# Fitting a nanobody to an acidic patch on a DUF7344 protein

How does a binder grip a surface crowded with carboxylates? Acidic side chains are costly to pull out of water unless they find new partners, and the alanines and prolines among them offer only small nonpolar footholds. This is the problem posed by a site of helices and loops on a DUF7344 domain-containing protein from Natronosalvus.

Target sequence: MSQPNMMDERARSIDLTTSDRHRLLADDRRRLVLDILAGTTTPVDLEELAAGIAAREDGVNTPDEGGADRVATTLHHHHLPKMADMYVLEYDPKTNVIRPSGVSLDDVRPGDIDIE

Starting nanobody (VHH): EVQLVESGGGLVQAGGSLGLSCSASGLTLSTNTRGWYRQAPGKQREFVARIFVLGVIFYADTVKGRFTISRDNAKNTVYLQMNSLKPEDTAVYYCSSRKGNKPEYWGQGTLVTVSS

Co-folded model of the target and the binder:
Amino acid sequence: MSQPNMMDERARSIDLTTSDRHRLLADDRRRLVLDILAGTTTPVDLEELAAGIAAREDGVNTPDEGGADRVATTLHHHHLPKMADMYVLEYDPKTNVIRPSGVSLDDVRPGDIDIE
Amino acid sequence: EVQLVESGGGLVQAGGSLGLSCSASGLTLSTNTRGWYRQAPGKQREFVARIFVLGVIFYADTVKGRFTISRDNAKNTVYLQMNSLKPEDTAVYYCSSRKGNKPEYWGQGTLVTVSS
Repeated sequence: MSQPNMMDERARSIDLTTSDRHRLLADDRRRLVLDILAGTTTPVDLEELAAGIAAREDGVNTPDEGGADRVATTLHHHHLPKMADMYVLEYDPKTNVIRPSGVSLDDVRPGDIDIE
Repeated sequence: EVQLVESGGGLVQAGGSLGLSCSASGLTLSTNTRGWYRQAPGKQREFVARIFVLGVIFYADTVKGRFTISRDNAKNTVYLQMNSLKPEDTAVYYCSSRKGNKPEYWGQGTLVTVSS
């Protein structure tokens, strides 16, 4: 299953080991990141992504701003670097910009992490 | 040059309603977080409402349930519908636009006066 990462963005294929797939999907926030990014084709900043996750976690479209700030901190330090190392998104920690890679929850199957 | 212009301010009786709008010129702002702030005489400018690019909304506690922020990206316009107005809502209302961590753009403001 191991192949070099291709430079052609249209042919972007994400090859994950079974262990990496399990680690990616073990956290609800990383699953939410993938779901939110599947709905956009433009780069998203960290504040925007954190607000979206907080809204999903609170079940409202008007989440608490303090809660969103805590989500942003966790995304910046833990989740986004890990996900970028797996090539499921691109993250620039200097500008706090996230770029979708075209990977969706369906591509990773978030509810069935032991299938491979 | 980027310009934000608020309109719709005026004098209204307590319990009444007023709709504000903020149009933008100089660039397309569909990729920007948009917001409303207000400043009463002798007070610091305070947050009222914010709408993120992906549609998540924050409100100040003092306006929740009474004010509604919305937008029309095709017109580069953000709106603030203010219902159940109170004398304490009297202020100059400013719209804002921010892309990521970059400095915010501000309008000139529109005066809202709520009489008893």

All structures and changes in binding here are computed by a model that assesses predicted interfaces, and none is measured. Numbering runs sequentially along each chain and follows no antibody scheme. Each mutant is built on and compared with the reference, the best design so far, beginning with the starting nanobody.

## Isoleucine in place of Phe52 and Val53, threonine in place of Ile57

These mutations fall in the binder's CDR2. Phe52 rests against target Glu47, Glu48 and Ala51, and the Val53 backbone hydrogen-bonds to Glu48. Ile57 pairs backbones with target Asn61 and touches Thr62.

Predicted affinity is far lower, and the model cannot place the nanobody reliably. Loss of the aromatic ring may contribute, but the three effects cannot be separated.

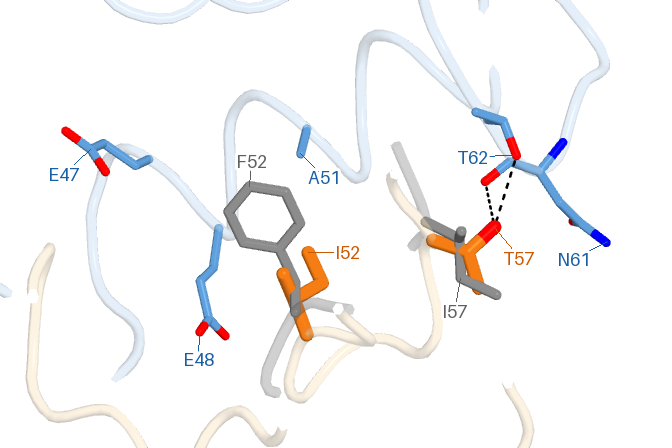
Isoleucine at binder position 52 and threonine at 57 near target Glu47, Glu48, Ala51, Asn61 and Thr62, with old side chains gray, new ones orange and target residues blue. In every panel, a dashed line is a polar contact in that particular model; the text goes by what most predictions agree on, which may be fewer bonds.

## Tyrosine in place of Ile57, aspartate in place of Asn101

Ile57 lies along target Asn61 and Thr62, while Asn101 in CDR3 grazes target Thr95 and Asn96.

This mutant is inferior by the score. Tyr57 keeps the backbone pairing and adds packing on Asn61 and a hydrogen bond to Thr62, and binder Leu54 reaches target Ile36. However, binder Gly55 loses its bond to Asn61, Tyr59 leaves Thr62, and Asp101 has no lasting partner. The ring may displace its neighbours, or the acidic surface may repel the aspartate.

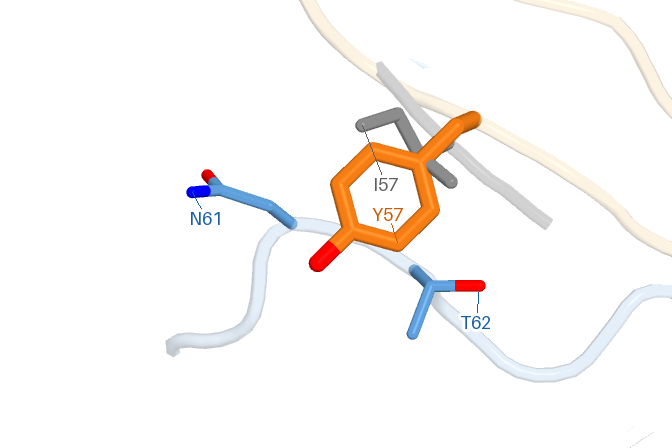
Tyrosine in place of Ile57, beside target Asn61 and Thr62.

## Serine in place of Phe52, glycine in place of Arg98, asparagine in place of Gly100

Phe52 covers the target helix around Glu48. In CDR3, Arg98 forms a salt bridge with target Glu47, and Gly100 brushes Asp45.

The mutant is expected to be a much weaker binder, and no dependable complex emerges. Removing a ring and a complementary charge together probably leaves too little holding the helix.

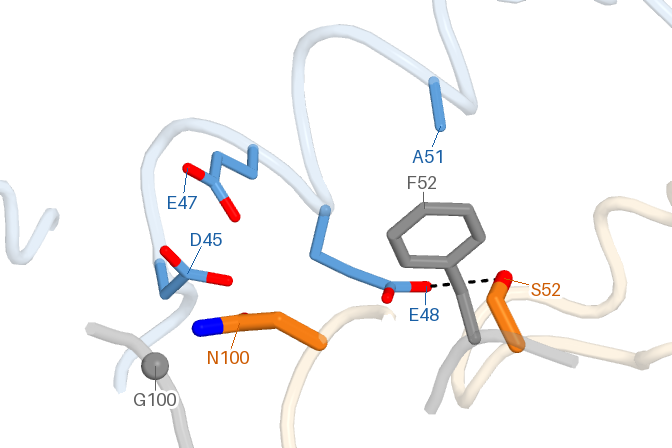
Serine at binder position 52 and asparagine at 100, with target Asp45, Glu47, Glu48 and Ala51.

## Leucine in place of Phe52, asparagine in place of Val56, proline in place of Ile57

Phe52 sits on the target helix, Val56 spans target Ala51, Ala55 and Pro63, and Ile57 bonds to the Asn61 backbone.

By the model, binding is far less likely, and the placement is uncertain. Asparagine brings an amide to a nonpolar patch and proline lacks a backbone NH, so either could compound the loss of the ring.

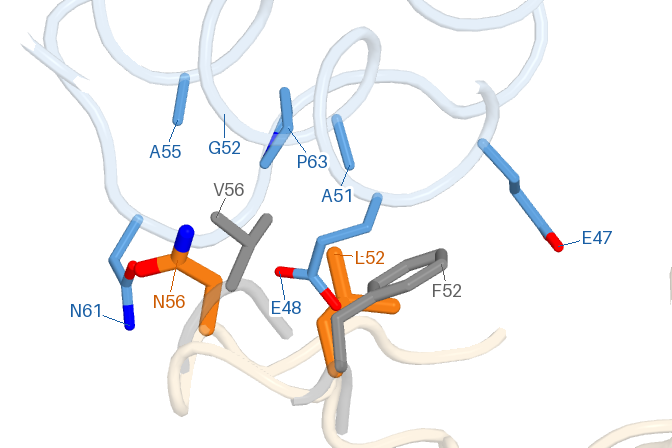
Leucine at binder position 52 and asparagine at 56, overlaid on the reference pose near target Glu48, Ala51, Ala55 and Pro63.

## Tyrosine in place of Phe58

This mutation adds a hydroxyl to a CDR2 ring that contacts target Ala51, Pro63 and Glu65.

Predicted affinity is much lower, with no trustworthy binding geometry. The site may lack either room or a hydrogen-bond partner for the hydroxyl.

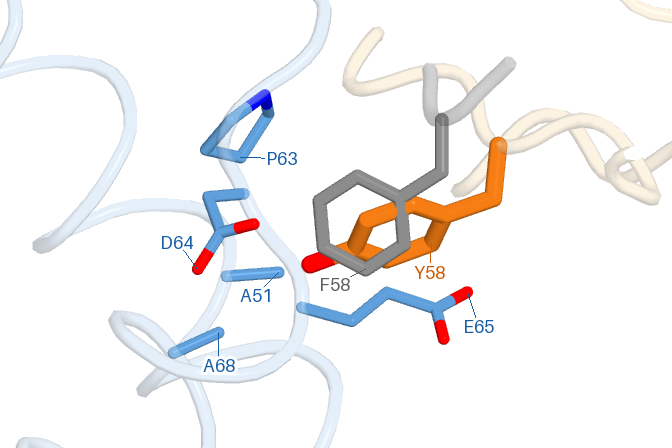
Tyrosine in place of Phe58, among target Ala51, Pro63, Asp64, Glu65 and Ala68.

## Isoleucine in place of Val53

Val53 holds target Glu48 through its backbone, and the mutation lengthens its side chain by one carbon.

The mutant is about level by the score, so the reference stays. Ile53 makes the same bond, as suits a main-chain contact. This points to the mutations at 52 or 57 as the trouble in the first mutant.

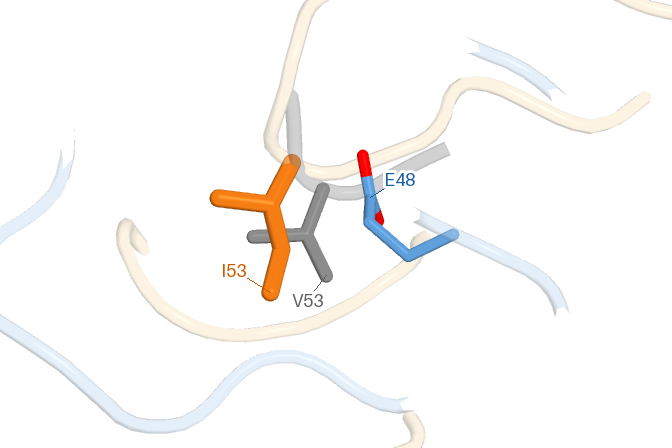
Isoleucine in place of Val53, beside target Glu48.

## Glycine in place of Arg50

Arg50, at the start of CDR2, forms a salt bridge with target Glu65. Glycine removes the whole side chain.

The result is far inferior by the score and has no settled pose. The positive charge probably matters among so many glutamates, though lost bulk and added flexibility could also count.

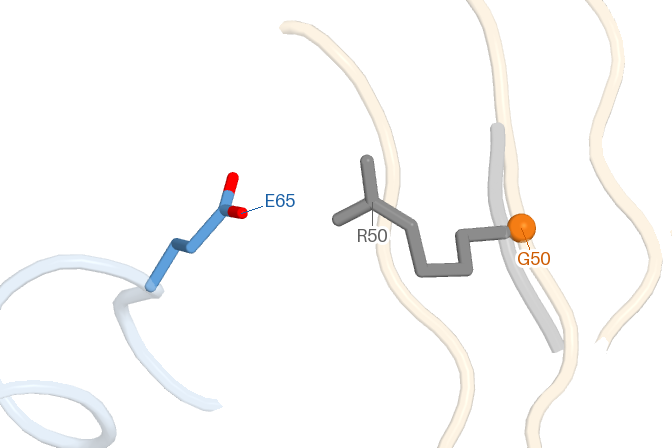
Glycine in place of Arg50, overlaid on the reference pose near target Glu65.

## Asparagine in place of Arg50, tyrosine in place of Val53, serine in place of Asn101

Arg50 pairs with target Glu65, Val53 bonds to Glu48, and Asn101 skims Thr95 and Asn96.

A much weaker binder is expected, and its orientation is unresolved. Short, neutral asparagine cannot replace the salt bridge, which fits the glycine result, although the other mutations may share the blame.

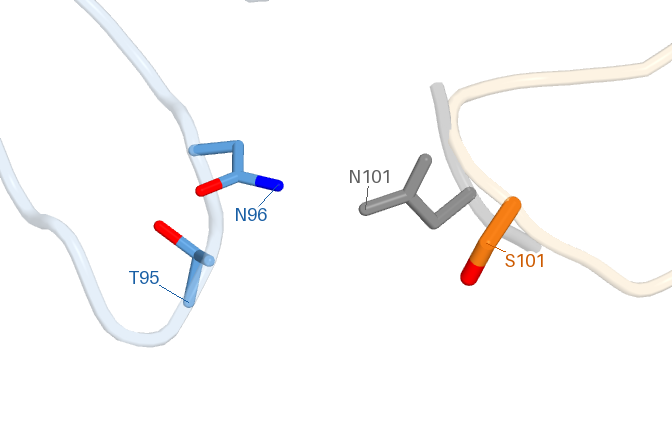
Serine in place of Asn101, overlaid on the reference pose near target Thr95 and Asn96.

## Methionine in place of Arg34, leucine in place of Phe58

Arg34 in CDR1 has no persistent target contact, whereas Phe58 meets target Ala51, Pro63 and Glu65.

Predicted affinity is higher, and this mutant becomes the reference. Leu58 retains Ala51 and Pro63, while Met34 stays off the target. Elsewhere, binder Phe47 now packs against target Glu65, Arg50 lies against target Glu47, and Lys64 bonds to the target's Thr62 backbone. A smaller nonpolar residue at 58 may let its neighbours settle closer, but an indirect effect of Met34 is also possible.

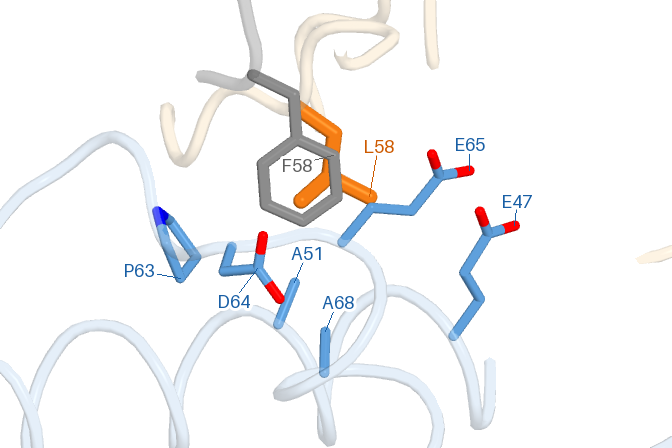
Leucine in place of Phe58, near target Ala51, Pro63, Glu65 and Ala68.

## Leucine in place of Gly100

This mutation gives a side chain to a CDR3 position that only grazes target Asp45.

The mutant is superior by the score, and Leu100 is carried forward. It packs against target Pro43 and Val44, while binder Lys64 gains contact with Thr62. The likely benefit is burial of a nonpolar patch beyond glycine's reach.

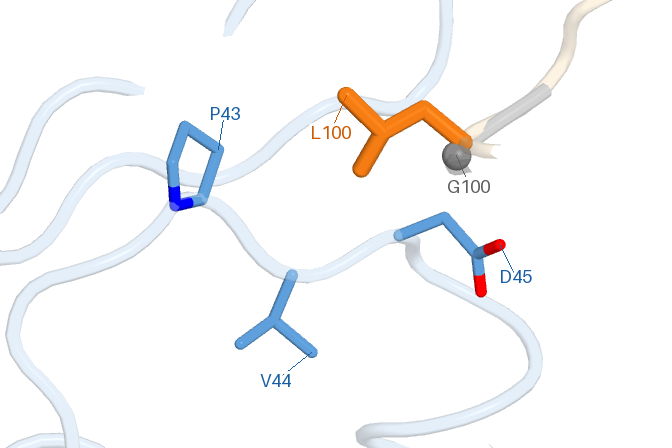
Leucine in place of Gly100, with target Pro43, Val44 and Asp45.

## Tyrosine in place of Phe52, proline in place of Leu58

Phe52 lies over target Glu47, Glu48 and Ala51, and Leu58 touches Ala51 and Pro63.

The model finds binding much less likely and offers no reliable arrangement. A hydroxyl may fit poorly against the helix, or proline may distort the CDR2 strand.

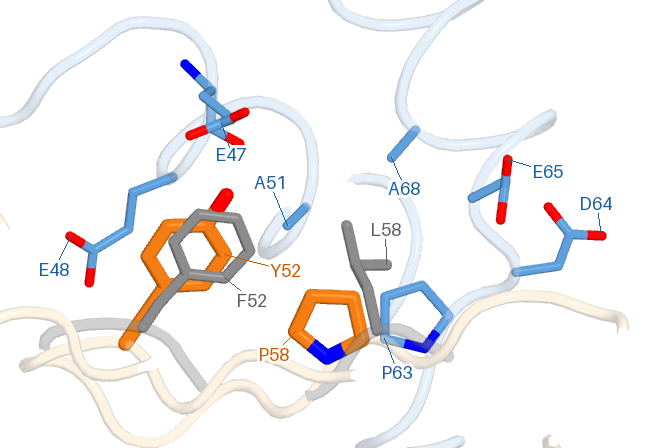
Tyrosine at binder position 52 and proline at 58, near target Glu47, Glu48, Ala51 and Pro63.

## Valine in place of Leu29, leucine in place of Ile57

Leu29 in CDR1 makes no stable target contact. Ile57 runs beside target Asn61 and Thr62.

Predicted affinity is far lower. Val29 remains unengaged and Leu57 keeps isoleucine's contacts, while binder Leu58 trades target Ala51 for Glu65. Such modest shifts do not readily explain the drop.

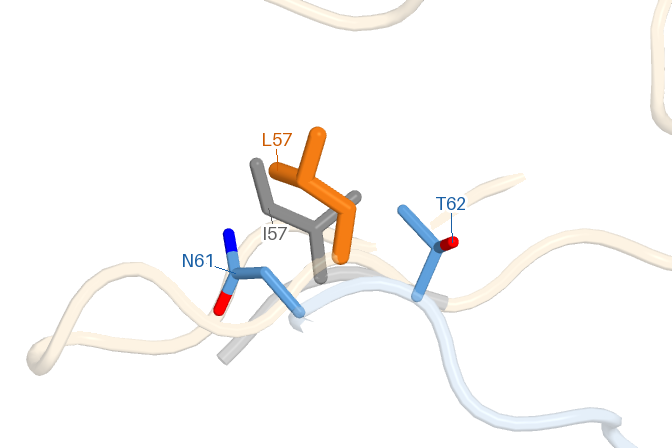
Leucine in place of Ile57, beside target Asn61 and Thr62.

## Leucine in place of Ile57

Here the only mutation moves the side-chain branch of Ile57, the partner of target Asn61 and Thr62.

This mutant is far inferior by the score. Both contacts persist, though binder Leu58 slips off target Ala51. Leucine alone therefore suffices for the loss in this background, perhaps because beta-branched isoleucine better supports an extended strand.

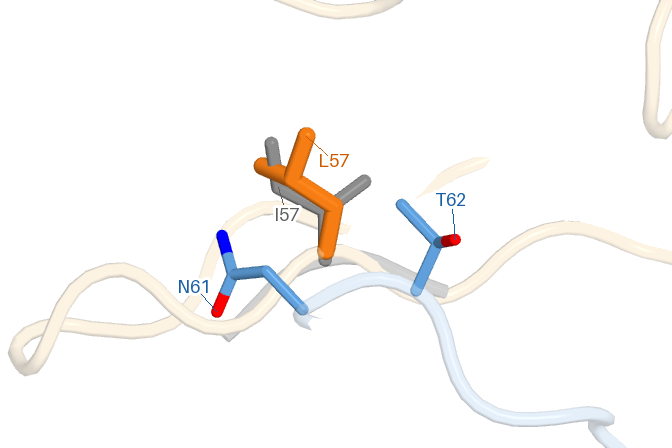
Leucine in place of Ile57, with target Asn61 and Thr62.

## Leucine in place of Ile57, serine in place of Lys102, proline in place of Glu104

Ile57 pairs with target Asn61 and touches Thr62. Neither Lys102 nor Glu104 in CDR3 steadily engages the target.

The mutant is expected to bind much more weakly. Leu57 still touches Thr62, but both it and Gly55 lose their bonds to Asn61. Binder Val56 leaves target Pro63 as Leu54 reaches Thr40. The new CDR3 residues find no partners, and a loosened hold on the target loop plausibly contributes.

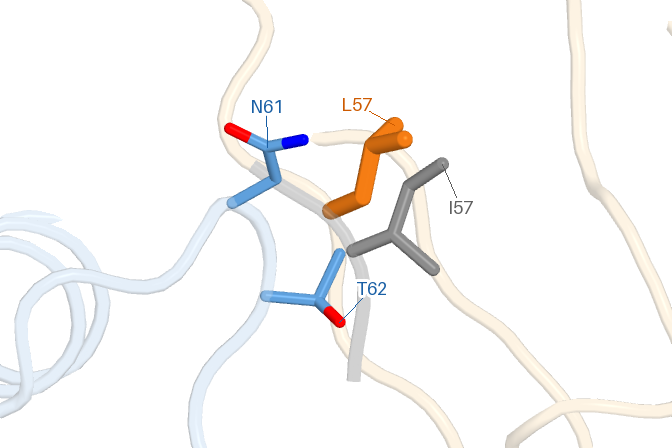
Leucine in place of Ile57, next to target Asn61 and Thr62.

## Methionine in place of Ile57, phenylalanine in place of Leu58

Ile57 borders target Asn61 and Thr62. Position 58, where leucine touches target Ala51 and Pro63, regains its original ring.

Predicted affinity is much lower. Met57 adds packing on Asn61, and Phe58 reaches target Glu65 and Ala68. Yet binder Phe47 and Arg50 lose their packing, and Gly55 loses its hydrogen bond. The new side chains may gain contacts by holding their neighbours away.

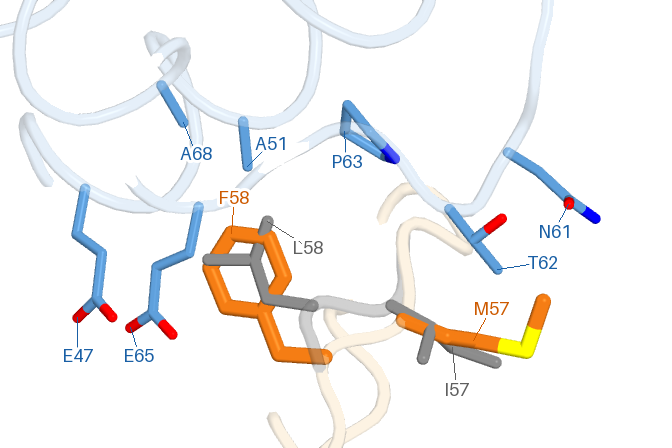
Methionine at binder position 57 and phenylalanine at 58, near target Ala51, Asn61, Thr62, Pro63 and Glu65.

## Leucine in place of Ile57, phenylalanine in place of Tyr59, histidine in place of Lys99

Ile57 and Tyr59 in CDR2 both touch target Thr62, with Ile57 also bonding to Asn61. Lys99 in CDR3 has no regular partner.

By the model, this mutant is more likely to bind, and all three mutations enter the reference. Leu57 and Phe59 preserve the old contacts, and His99 makes none. Binder Leu58 again loses target Ala51, so that loss need not be damaging. Phe59, His99 or both apparently offset the earlier cost of Leu57, but the contacts do not show how.

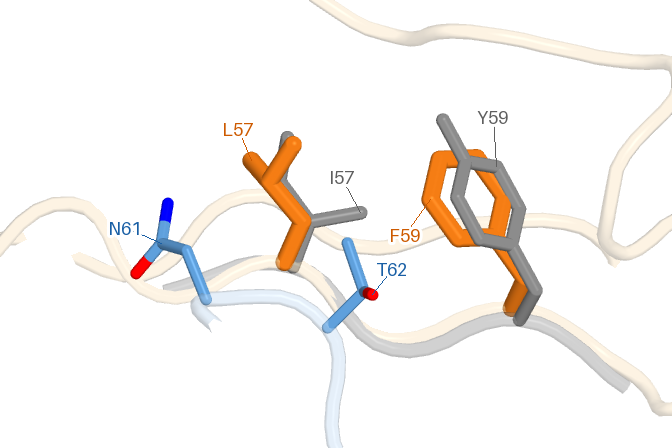
Leucine at binder position 57 and phenylalanine at 59, with target Asn61 and Thr62.

## Threonine in place of Arg50, tryptophan in place of Phe52, threonine in place of Asn101

In this reference, Arg50 makes its salt bridge with target Glu47. Phe52 covers target Glu47, Glu48 and Ala51, and Asn101 rests against Thr95 and Val97.

The mutant is far inferior by the score and cannot be positioned with confidence. Threonine gives up the charge at 50, and tryptophan may be too large at 52.

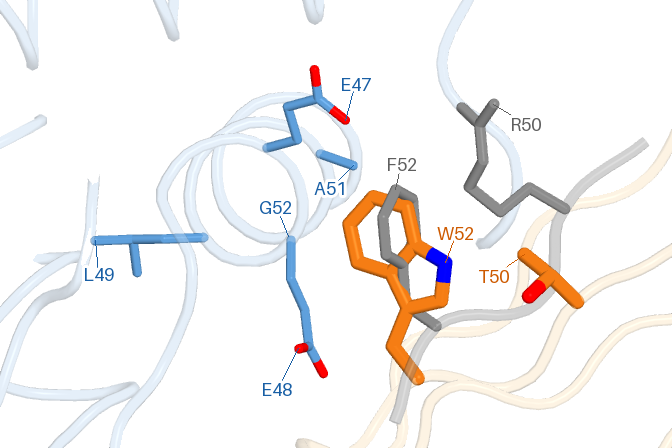
Threonine at binder position 50 and tryptophan at 52, near target Glu47, Glu48 and Ala51.

## Asparagine in place of Phe52

A small amide replaces the ring lying across target Glu47, Glu48 and Ala51.

Predicted affinity is far lower, and no convincing pose remains. This mutation isolates Phe52, whose flat face probably shields the alanine and the nonpolar stems of both glutamates.

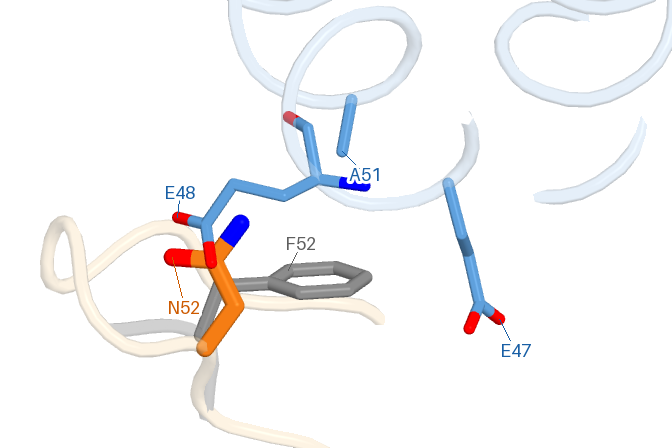
Asparagine in place of Phe52, overlaid on the reference pose near target Glu47, Glu48 and Ala51.

## Tyrosine in place of Thr33, asparagine in place of Leu57

Thr33 in CDR1 just reaches target Glu48, while Leu57 pairs with Asn61 and touches Thr62.

A weaker binder is expected, so the reference stands. Tyr33 packs against and hydrogen-bonds to target Asp45 and Glu48, and binder Asn101 bonds to the target's Thr95 backbone. However, Asn57 only skims the target loop, and both it and Gly55 lose their bonds to Asn61. That loss seems to outweigh whatever tyrosine adds.

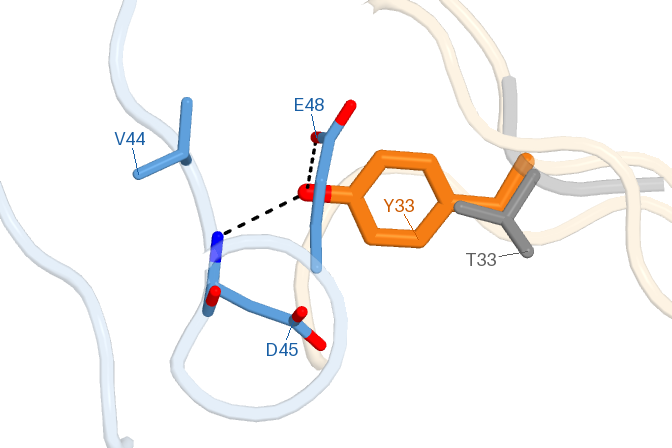
Tyrosine in place of Thr33, with target Val44, Asp45 and Glu48.

## The resulting design and what the target favors

The best design carries Met34, Leu57, Leu58, Phe59, His99 and Leu100. Its predicted affinity is far higher than that of the starting nanobody, and its interface is modelled with confidence.

Final sequence: EVQLVESGGGLVQAGGSLGLSCSASGLTLSTNTMGWYRQAPGKQREFVARIFVLGVLLFADTVKGRFTISRDNAKNTVYLQMNSLKPEDTAVYYCSSRHLNKPEYWGQGTLVTVSS

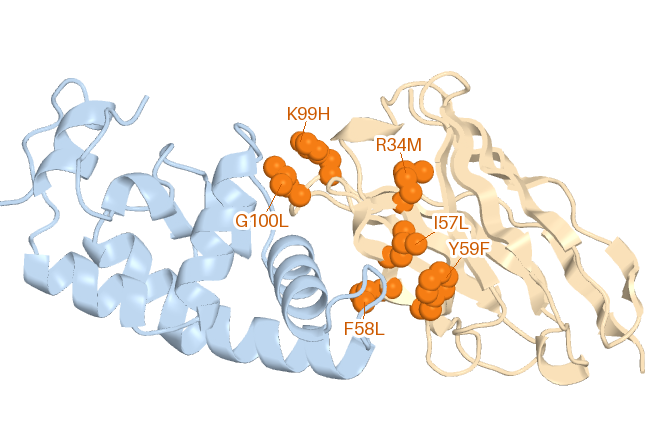
The final complex, with the target pale blue, the binder pale orange and the side chains that differ from the start as orange spheres.

The predictions favor an interface carried by CDR2. Phenylalanine at 52 covers the target helix, Val56 and a compact leucine at 58 meet the nonpolar patch around target Pro63, and main-chain hydrogen bonds hold target Glu48 and Asn61. Arg50, Arg98 and framework Lys64 supply positive partners for target Glu47, Asp45 and Asp64. In CDR3, leucine at 100 extends the contact to target Pro43 and Val44.

Binder position 53 accepts valine or isoleucine. Position 57 does best with an aliphatic residue that preserves the backbone pairing, although leucine is favored only alongside Phe59 and His99. The predictions argue against replacing Arg50 or Phe52, placing tyrosine at 58 and, less directly, putting proline in the CDR2 strand. They also disfavor gaining side-chain contacts at the expense of the backbone bonds to target Asn61.